Shaping an antibody interface against the hydrogenase chaperone HypC/HupF

The target is the bacterial hydrogenase assembly chaperone HypC/HupF, and the binder is an antibody Fv.

Target sequence: MCLGIPMQIKSIDGFTARCEAKGIERDVSLFMLQHETLQPDDFVVVHVGYAIQKVTPQEARSAWEIYDEMLRKLDQDA

Starting design: VH: QVQLVQSGAEVAKPGTSVKLSCKASGYTFTDYDIQWVKQRPGQGLEWIGTIIIFFDFTGYAQKFQGKATLTADKSSKTVYMHLSSLASEDSAVYYCARTSEIEEAEEQYWGQGTSVTVSS VL: DIVMTQSHLSMSTSLGDPVSITCKASQDIKHKLAWYQQKPGQSPRRLIYSASNRAIGVPDRFTGSGAGTDFTFTISSVQAEDLAVYYCQQGYIAPFTFGGGTKLEIK

Backbone model:
Amino acid sequence: MCLGIPMQIKSIDGFTARCEAKGIERDVSLFMLQHETLQPDDFVVVHVGYAIQKVTPQEARSAWEIYDEMLRKLDQDA
Amino acid sequence: QVQLVQSGAEVAKPGTSVKLSCKASGYTFTDYDIQWVKQRPGQGLEWIGTIIIFFDFTGYAQKFQGKATLTADKSSKTVYMHLSSLASEDSAVYYCARTSEIEEAEEQYWGQGTSVTVSS
Amino acid sequence: DIVMTQSHLSMSTSLGDPVSITCKASQDIKHKLAWYQQKPGQSPRRLIYSASNRAIGVPDRFTGSGAGTDFTFTISSVQAEDLAVYYCQQGYIAPFTFGGGTKLEIK
């Protein structure tokens, strides 16, 4: 039930990652994932500017399916 | 007005422990991080660790693993640093500072420092 | 750990003169460098972040430059209140290490 946004790492620079989701790029802190092995193209869940969990591509897709359904419901209520 | 007020000077015997406090006011406590820095007399600055208040997550310099423990009490907007097994090299001034790991441009604020003296 | 080296422990200058303080990193840290000022008896104050950006309220006479491993902090016209120790700190990867400091003395 984490409300974090799955994003793909495009590049890593120390504890800063440039991440992308749905065409939007942002800088994300890797400070909380110090012991993870991370590479470009890996997926992470991002919350309040921090990467909080490394996830598989399948896990990222599943999380986006949940968000897409929530957005459809909000659009129907508008 | 952002303010960090640190607890008073400590004098302690070797082998004991102390708990220092850093009380924050004037901002949303969970929106920012708190770092701790050590300065021995007449010497430079050492980064001890940073606590990310929002996640209650702390990263430490390896040198301070097992020596320092950072905790936060959100209800009192206070961060604590516990120093264990005190030795003469722990005699220093300890600073807390508000920082932001995710937005470097955010203004930093520093506490006034707490002096710890370890002596017999 | 990334070692930050400030080669001069102290520097002496005259009021109104420029001064530059250097800091070298033991590895490429890109632009992840900050400069701090600590006046006698006071807490540190961050003046520069990301190598060249002044913090809010920092006078224009304080500038920073450099990238990679070599960084410079410059005071364009030294004033009496600039008597302090100046530290660099890398923010690239934890532990976020400081340089040893450079004390600025005013003749």
């Amino acid at each position: 039930m984490c409300l974090g946004i799955p994003m793909q790492i495009k590049s890593i620079d120390g504890f800063t990652a440039r991440c992308e989701a749905k065409g939007i790029e942002r800088d994300v802190s890797l400070f909380m994932l110090q012991h993870e092995t991370l590479q470009p193209d890996d997926f992470v869940v991002v919350h309040v500017g921090y990467a909080i969990q490394k996830v598989t591509p399948q896990e990222a897709r599943s999380a986006w399916e949940i968000y897409d359904e929530m957005l459809r419901k909000l659009d129907q209520d508008a | 007005q952002v303010q960090l007020v640190q607890s008073g000077a400590e004098v302690a015997k070797p082998g004991t422990s102390v708990k220092l406090s850093c009380k924050a006011s004037g901002y949303t406590f969970t929106d920012y991080d708190i770092q701790w820095v050590k300065q021995r007399p007449g010497q430079g600055l050492e980064w001890i660790g940073t606590i990310i208040i929002f996640f209650d997550f702390t990263g430490y310099a390896q040198k301070f693993q097992g020596k320092a423990t950072l905790t936060a009490d959100k209800s009192s907007k206070t961060v604590y640093m516990h120093l264990s097994s005190l030795a003469s090299e722990d005699s220093a001034v300890y600073y807390c500072a508000r920082t932001s790991e995710i937005e470097e441009a955010e203004e930093q604020y520093w506490g006034q420092g707490t002096s710890v003296t370890v002596s017999s | 750990d990334i070692v930050m080296t400030q080669s001069h422990l102290s520097m002496s200058t005259s009021l109104g003169d420029p001064v530059s303080i250097t800091c070298k990193a033991s590895q490429d840290i890109k632009h992840k460098l900050a400069w701090y000022q600590q006046k006698p008896g006071q807490s540190p104050r961050r003046l520069i972040y990301s190598a060249s950006n002044r913090a809010i309220g920092v006078p224009d006479r304080f500038t920073g430059s450099g990238a990679g491993t070599d960084f410079t902090f410059t005071i364009s016209s030294v004033q009496a209140e600039d008597l302090a120790v100046y530290y660099c700190q890398q923010g690239y990867i934890a532990p976020f290490t400081f340089g040893g400091g450079t004390k600025l003395e005013i003749k």

Numbering runs sequentially along each chain, not by an antibody scheme. Binder residues carry VH or VL, and all others belong to the target. Every structure and every shift in binding described here is a computed prediction, with no measurement to confirm it.

The starting design sits over several target loops and their neighboring strands. CDR-H2 covers Phe31, Met32 and the stretch from His47 to Ile52. CDR-H3 reaches Phe31, Gly49 and Tyr50, and VH Asp33 hydrogen bonds to Tyr50. Alongside, CDR-L3 lies against Asp13, Gly14 and Phe15 and also touches Phe31.

What happens with VH F54V, F55L and F57Y plus VL I93F? The three VH phenylalanines together cover Phe31, Met32, His47, Val48, Tyr50 and Ile52, while VL Ile93 touches Phe15. The variant ranks far worse than the start, and no reliable binding position emerges. Shrinking two neighboring rings may remove too much nonpolar surface, though this round cannot separate the replacements.

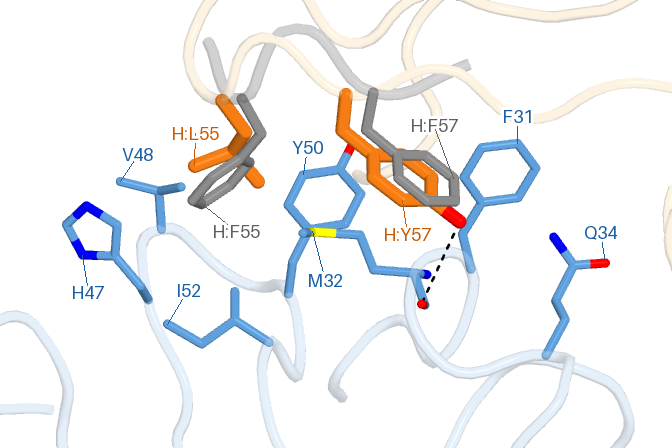
VH F55L and F57Y near Phe31, Met32 and Tyr50, with old side chains gray, new ones orange and target residues blue. Only one of the repeated predictions is pictured each time, with dashes for its possible hydrogen bonds; some don't hold up in repeat predictions, and the text doesn't count them.

How does the starting design respond to VH E101L with VL F96W? VH Glu101 rests against Phe31 and Tyr50, and VL Phe96 against Phe15 and Phe31. The pair is predicted to strengthen binding and is carried forward as the working design. VL Trp96 keeps the same partners, while VH Leu101 adds Phe15. Leucine probably suits these aromatic surroundings better than a carboxylate, which is costly to shield from water, but neither replacement is tested alone here.

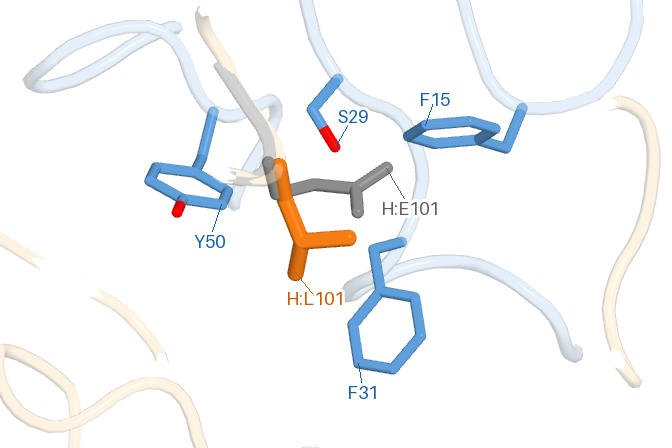
VH E101L with Phe15, Phe31 and Tyr50.

What about VH L101Y together with VL I93T? VH Leu101 lies among Phe15, Phe31 and Tyr50, and VL Ile93 only grazes Gly14. This variant ranks lower, so the working design stands. VH Tyr101 meets the same rings, and VL Thr93 has no lasting contact. Tyrosine may fit less comfortably than leucine, but the contacts offer no clear explanation.

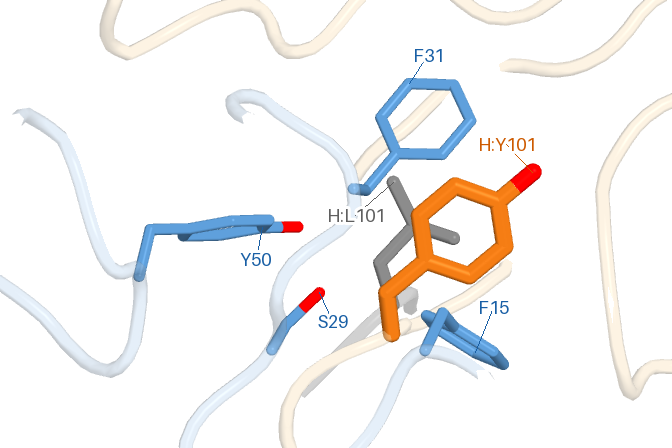
VH L101Y beside Phe15, Phe31 and Tyr50.

Where do VH T58A, L101E and I102V with VL W96F lead? VH Thr58 has no steady partner, VH Leu101 touches Phe15, Phe31 and Tyr50, VH Ile102 meets Gly49 and Tyr50, and VL Trp96 meets Phe15 and Phe31. The predicted effect is strongly negative. VH Glu101 retains only Tyr50 and VL Phe96 only Phe31, while VH Val102 keeps its partners. Returning a charge to the aromatic cluster is a plausible cause, though not an isolated one.

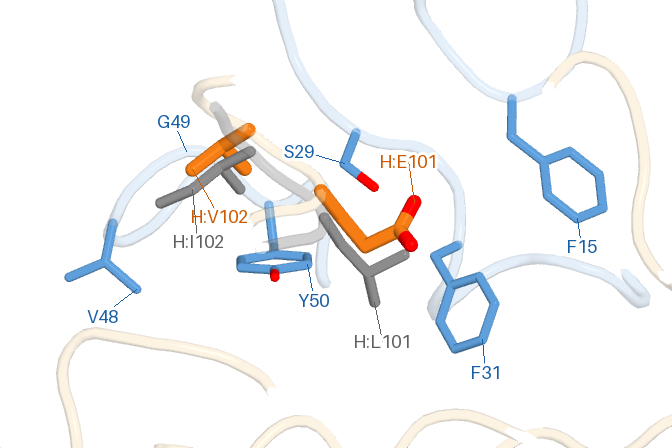
VH L101E and I102V with Phe15, Phe31, Gly49 and Tyr50.

And if VH L101Y is paired with VH I102R? The outgoing leucine contacts Phe15, Phe31 and Tyr50, and the isoleucine Gly49 and Tyr50. This is expected to hurt. VH Tyr101 loses Phe15, although its backbone hydrogen bonds to Tyr50. VH Arg102 bonds to the Val48 backbone, and VL Lys32 to Thr16. These polar gains may not repay the cost of taking bulkier, more polar side chains out of water.

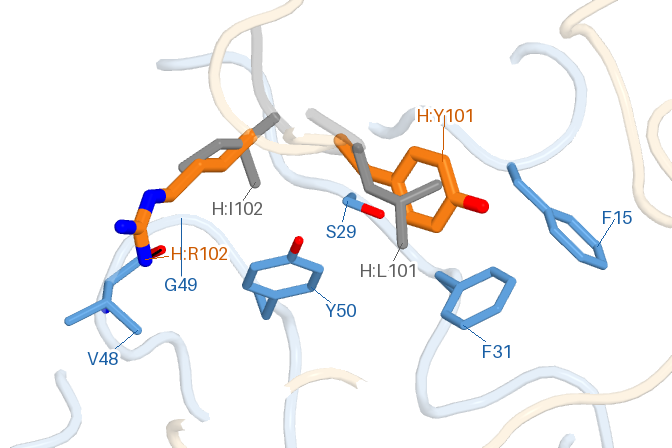
VH I102R and L101Y near Phe15, Val48, Gly49 and Tyr50.

What comes of VH F54Y, F57Y and I102V with VL H31K? VH Phe54 touches Val48, VH Phe57 lies on Phe31 and Met32, VH Ile102 meets Gly49 and Tyr50, and VL His31 has no stable contact. The combination ranks better and becomes the working design, with all four replacements kept. VH Tyr54 still touches Val48 and now hydrogen bonds to His47, while the other three sites show no change of partners. Elsewhere, VL Lys32 bonds to Thr16, VL Tyr92 bonds to the Gly14 backbone, and VL Ile93 reaches Phe15. Adding a hydrogen bond without giving up a ring may help, but the credit belongs to the group.

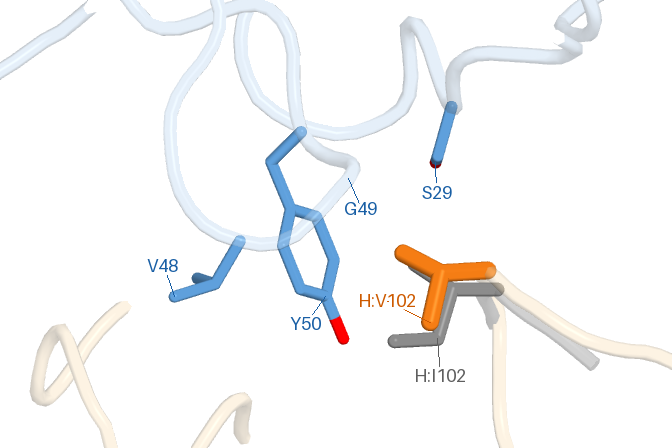
VH I102V beside Val48, Gly49 and Tyr50.

How do VH Y57N, G59A and L101F fare alongside VL A94D? VH Tyr57 covers Phe31 and Met32, VH Gly59 brushes Phe31 and Gln34, VH Leu101 contacts Phe31 and Tyr50, and VL Ala94 touches Phe15. The set is predicted to weaken binding greatly, and the complex cannot be modelled with confidence. Losing a ring over Phe31 and placing a charge near Phe15 could both disturb this oily surface.

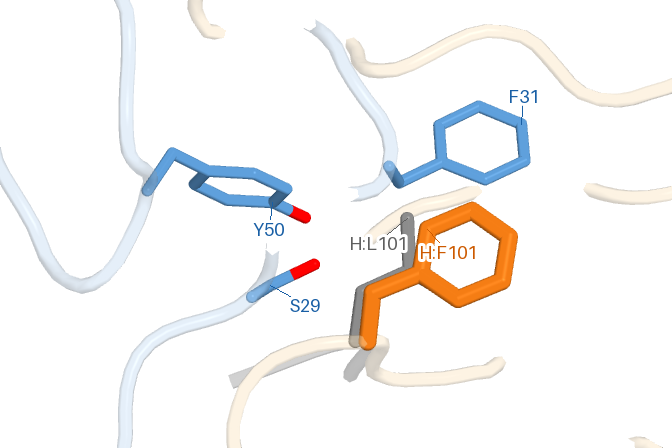
VH L101F with Ser29, Phe31 and Tyr50.

What follows from VH D33N and T50N with VL Y92F and A94P? VH Asp33 bonds to Tyr50, VH Thr50 touches Phe31, VL Tyr92 lies along Asp13 to Phe15, and VL Ala94 meets Phe15. The result ranks far lower. Both asparagines keep the old contacts, and VL Pro94 adds Phe31 and Gln34. However, VL Phe92 lacks the hydrogen bond to the Gly14 backbone, VH Leu101 loses Phe31 while gaining a backbone bond to Tyr50, and VL Trp96 loses Phe15. The packing around the target's phenylalanines appears to loosen.

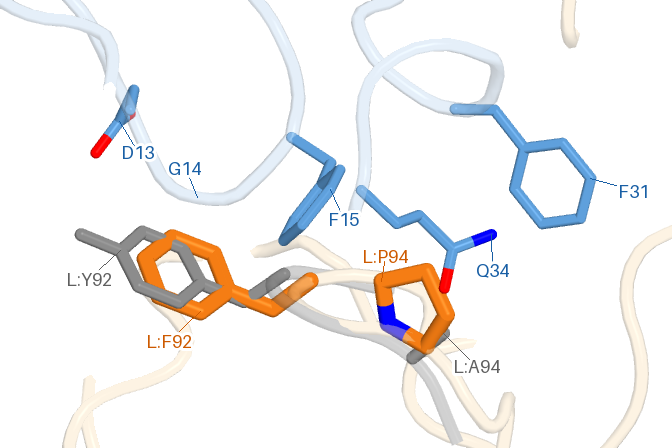
VL Y92F and A94P near Asp13, Gly14, Phe15 and Phe31.

What does VH D33Y do alone? VH Asp33 hydrogen bonds to the hydroxyl of Tyr50. The replacement is expected to hurt badly, and leaves no trustworthy model of the complex. A large ring probably cannot fit where the short carboxylate meets Tyr50, so crowding and the loss of that bond may both contribute.

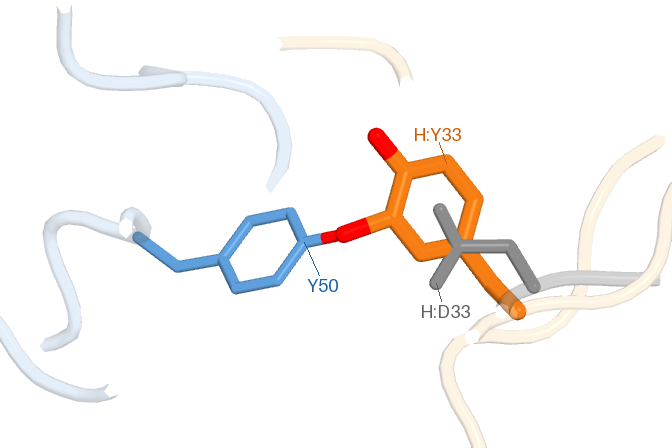
VH D33Y next to Tyr50.

How about VL W96F by itself? VL Trp96 sits against Phe15 and Phe31. The predicted effect is positive, and the working design adopts it. VL Phe96 holds both partners, while VH Leu101 regains Phe15 and forms a backbone hydrogen bond to Ser29. VL Lys32 loses its bond to Thr16, and VL Ile93 and Ala94 ease away from Phe15. The smaller ring may give the leucine room to settle. This also suggests that the earlier gain from VH E101L with VL F96W came from the leucine.

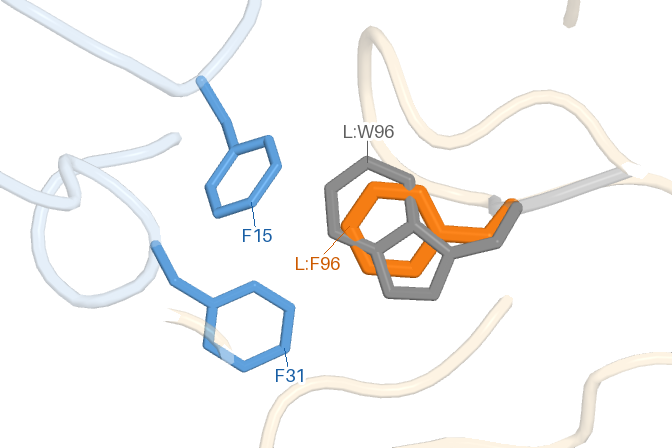
VL W96F with Phe15 and Phe31.

What is the effect of VH Y57Q with VL F96L? Both outgoing rings touch Phe31, with VH Tyr57 also on Met32 and VL Phe96 on Phe15. The pair ranks much worse. VH Gln57 keeps only Met32, VL Leu96 keeps only Phe15, and VH Thr50 also parts from Phe31. Uncovering Phe31 from several sides at once is the likely reason.

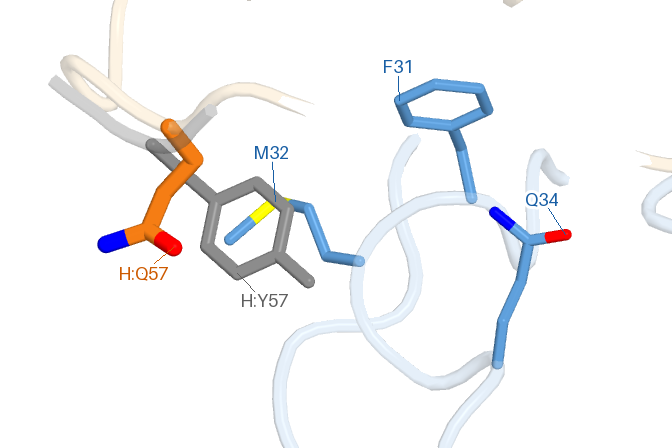
VH Y57Q near Phe31, Met32 and Gln34.

Does anything shift with VH Y57F and A105S? VH Tyr57 lies on Phe31 and Met32, while VH Ala105 makes no regular contact. The ranking is essentially unchanged, and the working design stays. VH Phe57 has the same partners and VH Ser105 has none, which suggests that the hydroxyl at VH position 57 adds little to what the ring provides.

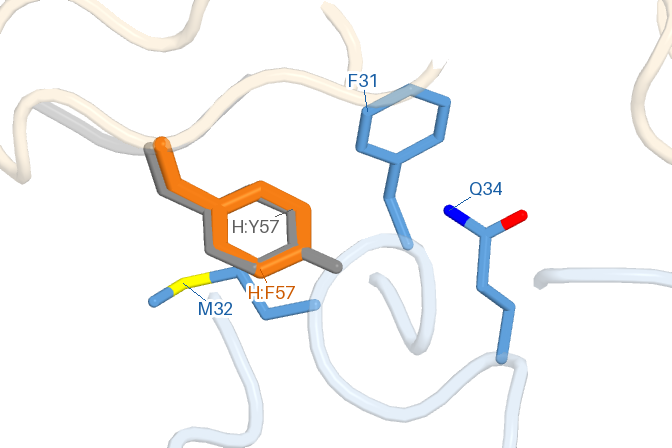
VH Y57F against Phe31 and Met32.

How do VH Y54K, G59N and V102L combine with VL F96Y? VH Tyr54 engages His47 and Val48, VH Gly59 skims Phe31 and Gln34, VH Val102 meets Gly49 and Tyr50, and VL Phe96 touches Phe15 and Phe31. Together they are predicted to weaken binding sharply. VH Asn59 gains a bond to Gln34 and VH Leu102 keeps its partners, but VH Lys54 loses His47 and VL Tyr96 loses Phe15. VH Leu101 also parts from Phe15 and Ser29, and VH Trp47 from Phe31. New contacts at the rim seemingly cannot offset a disturbed center.

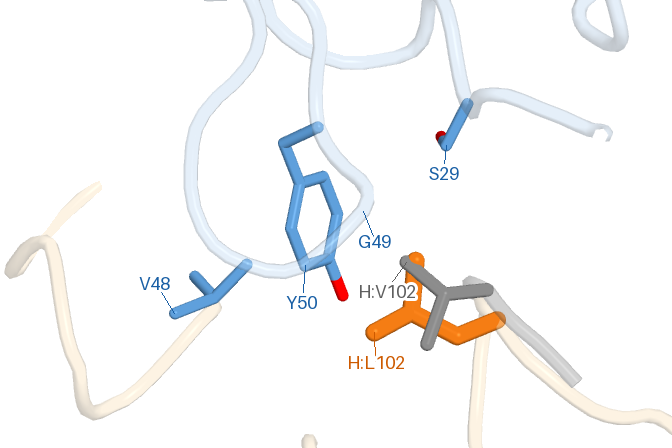
VH V102L beside Val48, Gly49 and Tyr50.

What results from VH T50D, Y54F and F55N with VL A94S? VH Thr50 touches Phe31, VH Tyr54 engages His47 and Val48, VH Phe55 nestles among Met32, His47, Val48, Tyr50 and Ile52, and VL Ala94 lightly contacts Phe31 and Gln34. The variant ranks far lower, with its placement on the target left uncertain. Every replacement could contribute, but a charge beside Phe31 and a small amide in a largely nonpolar hollow are plausible liabilities.

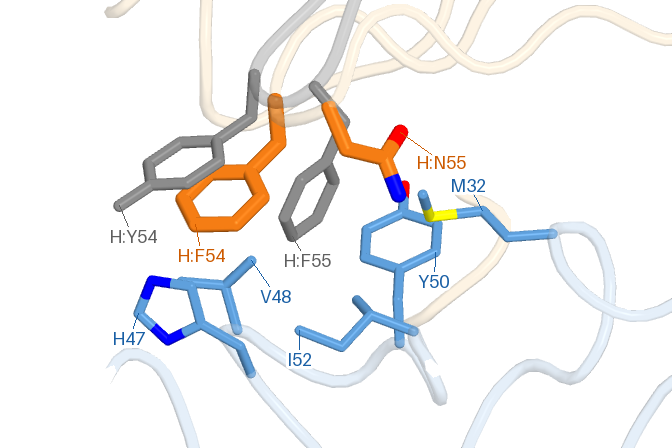
VH F55N and Y54F, laid onto the earlier design's pose, with Met32, His47, Val48, Tyr50 and Ile52.

What if VH F55Y accompanies VL Y92L? VH Phe55 occupies the hollow between Met32 and Ile52, and VL Tyr92 lies on Asp13 and Gly14, bonding to the Gly14 and Phe15 backbones. The predicted effect is negative. VH Tyr55 hydrogen bonds to His47, but VH Tyr54 loses its own bond there and its contact with Val48. VL Leu92 keeps the Phe15 backbone bond and loses the one to Gly14. The new hydroxyl seems merely to displace its neighbor's, and either replacement could account for the decline.

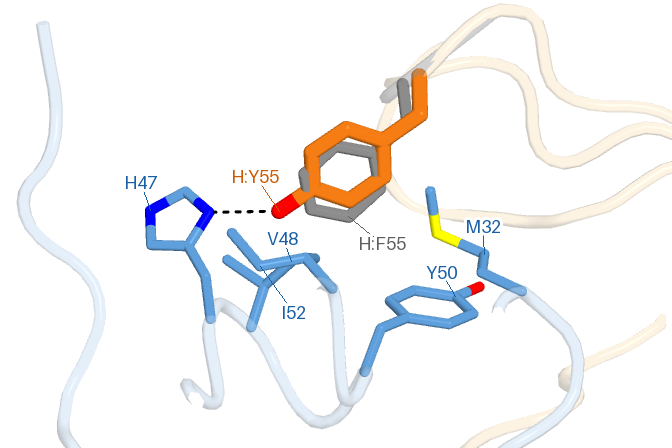
VH F55Y among Met32, His47, Val48, Tyr50 and Ile52.

What does VL I93V change? VL Ile93 makes only glancing contact with Gly14 and Phe15. The variant ranks about level with the working design and is not adopted. VL Val93 rests on Gly14, and the missing methyl group apparently matters little at this edge of the interface.

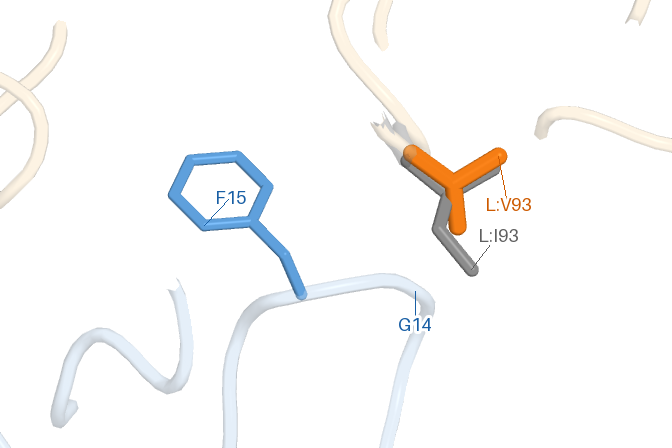
VL I93V beside Gly14 and Phe15.

And VH F55P on its own? VH Phe55 contacts Met32, His47, Val48, Tyr50 and Ile52. The replacement is predicted to weaken binding. VH Pro55 still touches Met32, Val48 and Tyr50 but falls short of His47 and Ile52. Proline probably underfills the hollow, and it may also constrain the loop.

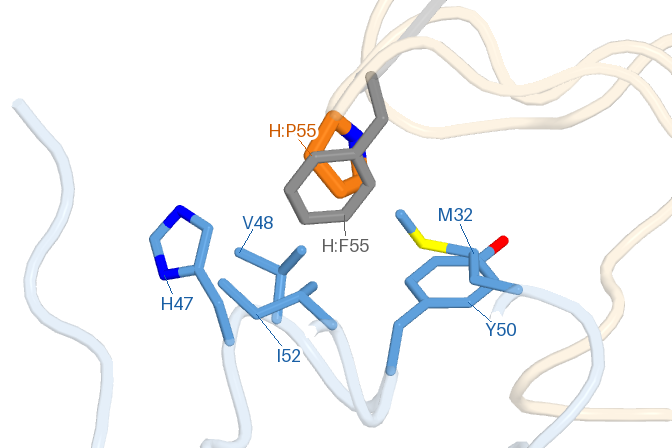
VH F55P with Met32, His47, Val48, Tyr50 and Ile52.

Where do VH D33G and Y57W with VL K32R and A94I leave the design? VH Asp33 bonds to Tyr50, VH Tyr57 covers Phe31 and Met32, VL Lys32 grazes Thr16, and VL Ala94 grazes Phe31 and Gln34. The set ranks far worse. The three larger side chains all press against those same partners, but VH Gly33 offers Tyr50 nothing. VH Trp47 loses Phe31, and VL Lys30 loses a salt bridge with Asp13. The added bulk apparently does not make up for these losses.

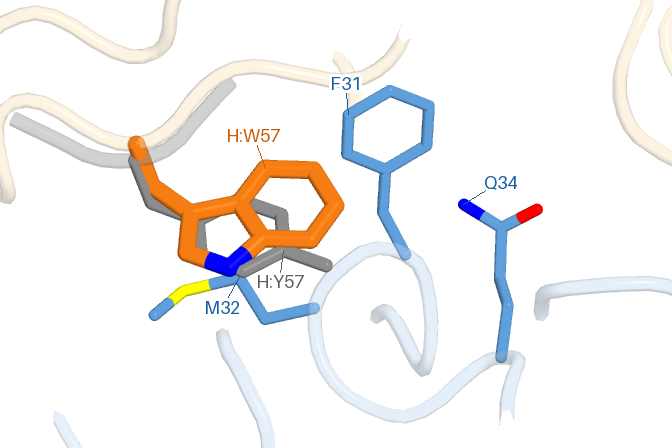
VH Y57W near Phe31, Met32 and Gln34.

The best design overall is the working design reached with VL W96F. It differs from the start by VH F54Y, F57Y, E101L and I102V and VL H31K, ranks far better, and has a confidently predicted interface.

Final design: VH: QVQLVQSGAEVAKPGTSVKLSCKASGYTFTDYDIQWVKQRPGQGLEWIGTIIIYFDYTGYAQKFQGKATLTADKSSKTVYMHLSSLASEDSAVYYCARTSLVEEAEEQYWGQGTSVTVSS VL: DIVMTQSHLSMSTSLGDPVSITCKASQDIKKKLAWYQQKPGQSPRRLIYSASNRAIGVPDRFTGSGAGTDFTFTISSVQAEDLAVYYCQQGYIAPFTFGGGTKLEIK

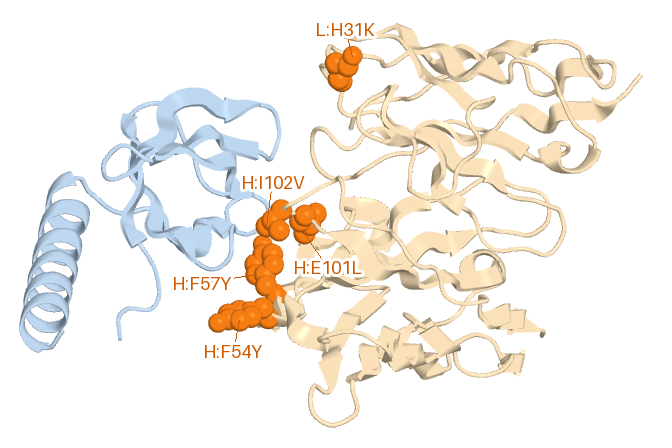
The whole final complex, with the target pale blue, the binder pale orange and side chains that differ from the start as orange spheres.

So what does this target want from a binder? The predictions favor close, mostly nonpolar packing around Phe15, Phe31, Met32 and Tyr50. That means leucine at VH 101, phenylalanine rather than tryptophan at VL 96, phenylalanine at VH 55, and either phenylalanine or tyrosine at VH 57. VH Trp47, Thr50 and Ile52 complete the cover over Phe31, and valine or isoleucine at VH 102 meets Gly49 and Tyr50. The favored polar contacts are VH Asp33 to Tyr50, VH Tyr54 to His47, VL Tyr92 to the Gly14 and Phe15 backbones, and VL Lys30 to Asp13. VL 93 accepts isoleucine or valine.

The predictions argue against a bulky ring at VH 33, a smaller side chain at VH 55, and charge or lost rings around Phe15 and Phe31, although the last lesson rests on combined replacements. They give no support to adding hydrogen bonds at the expense of that central packing.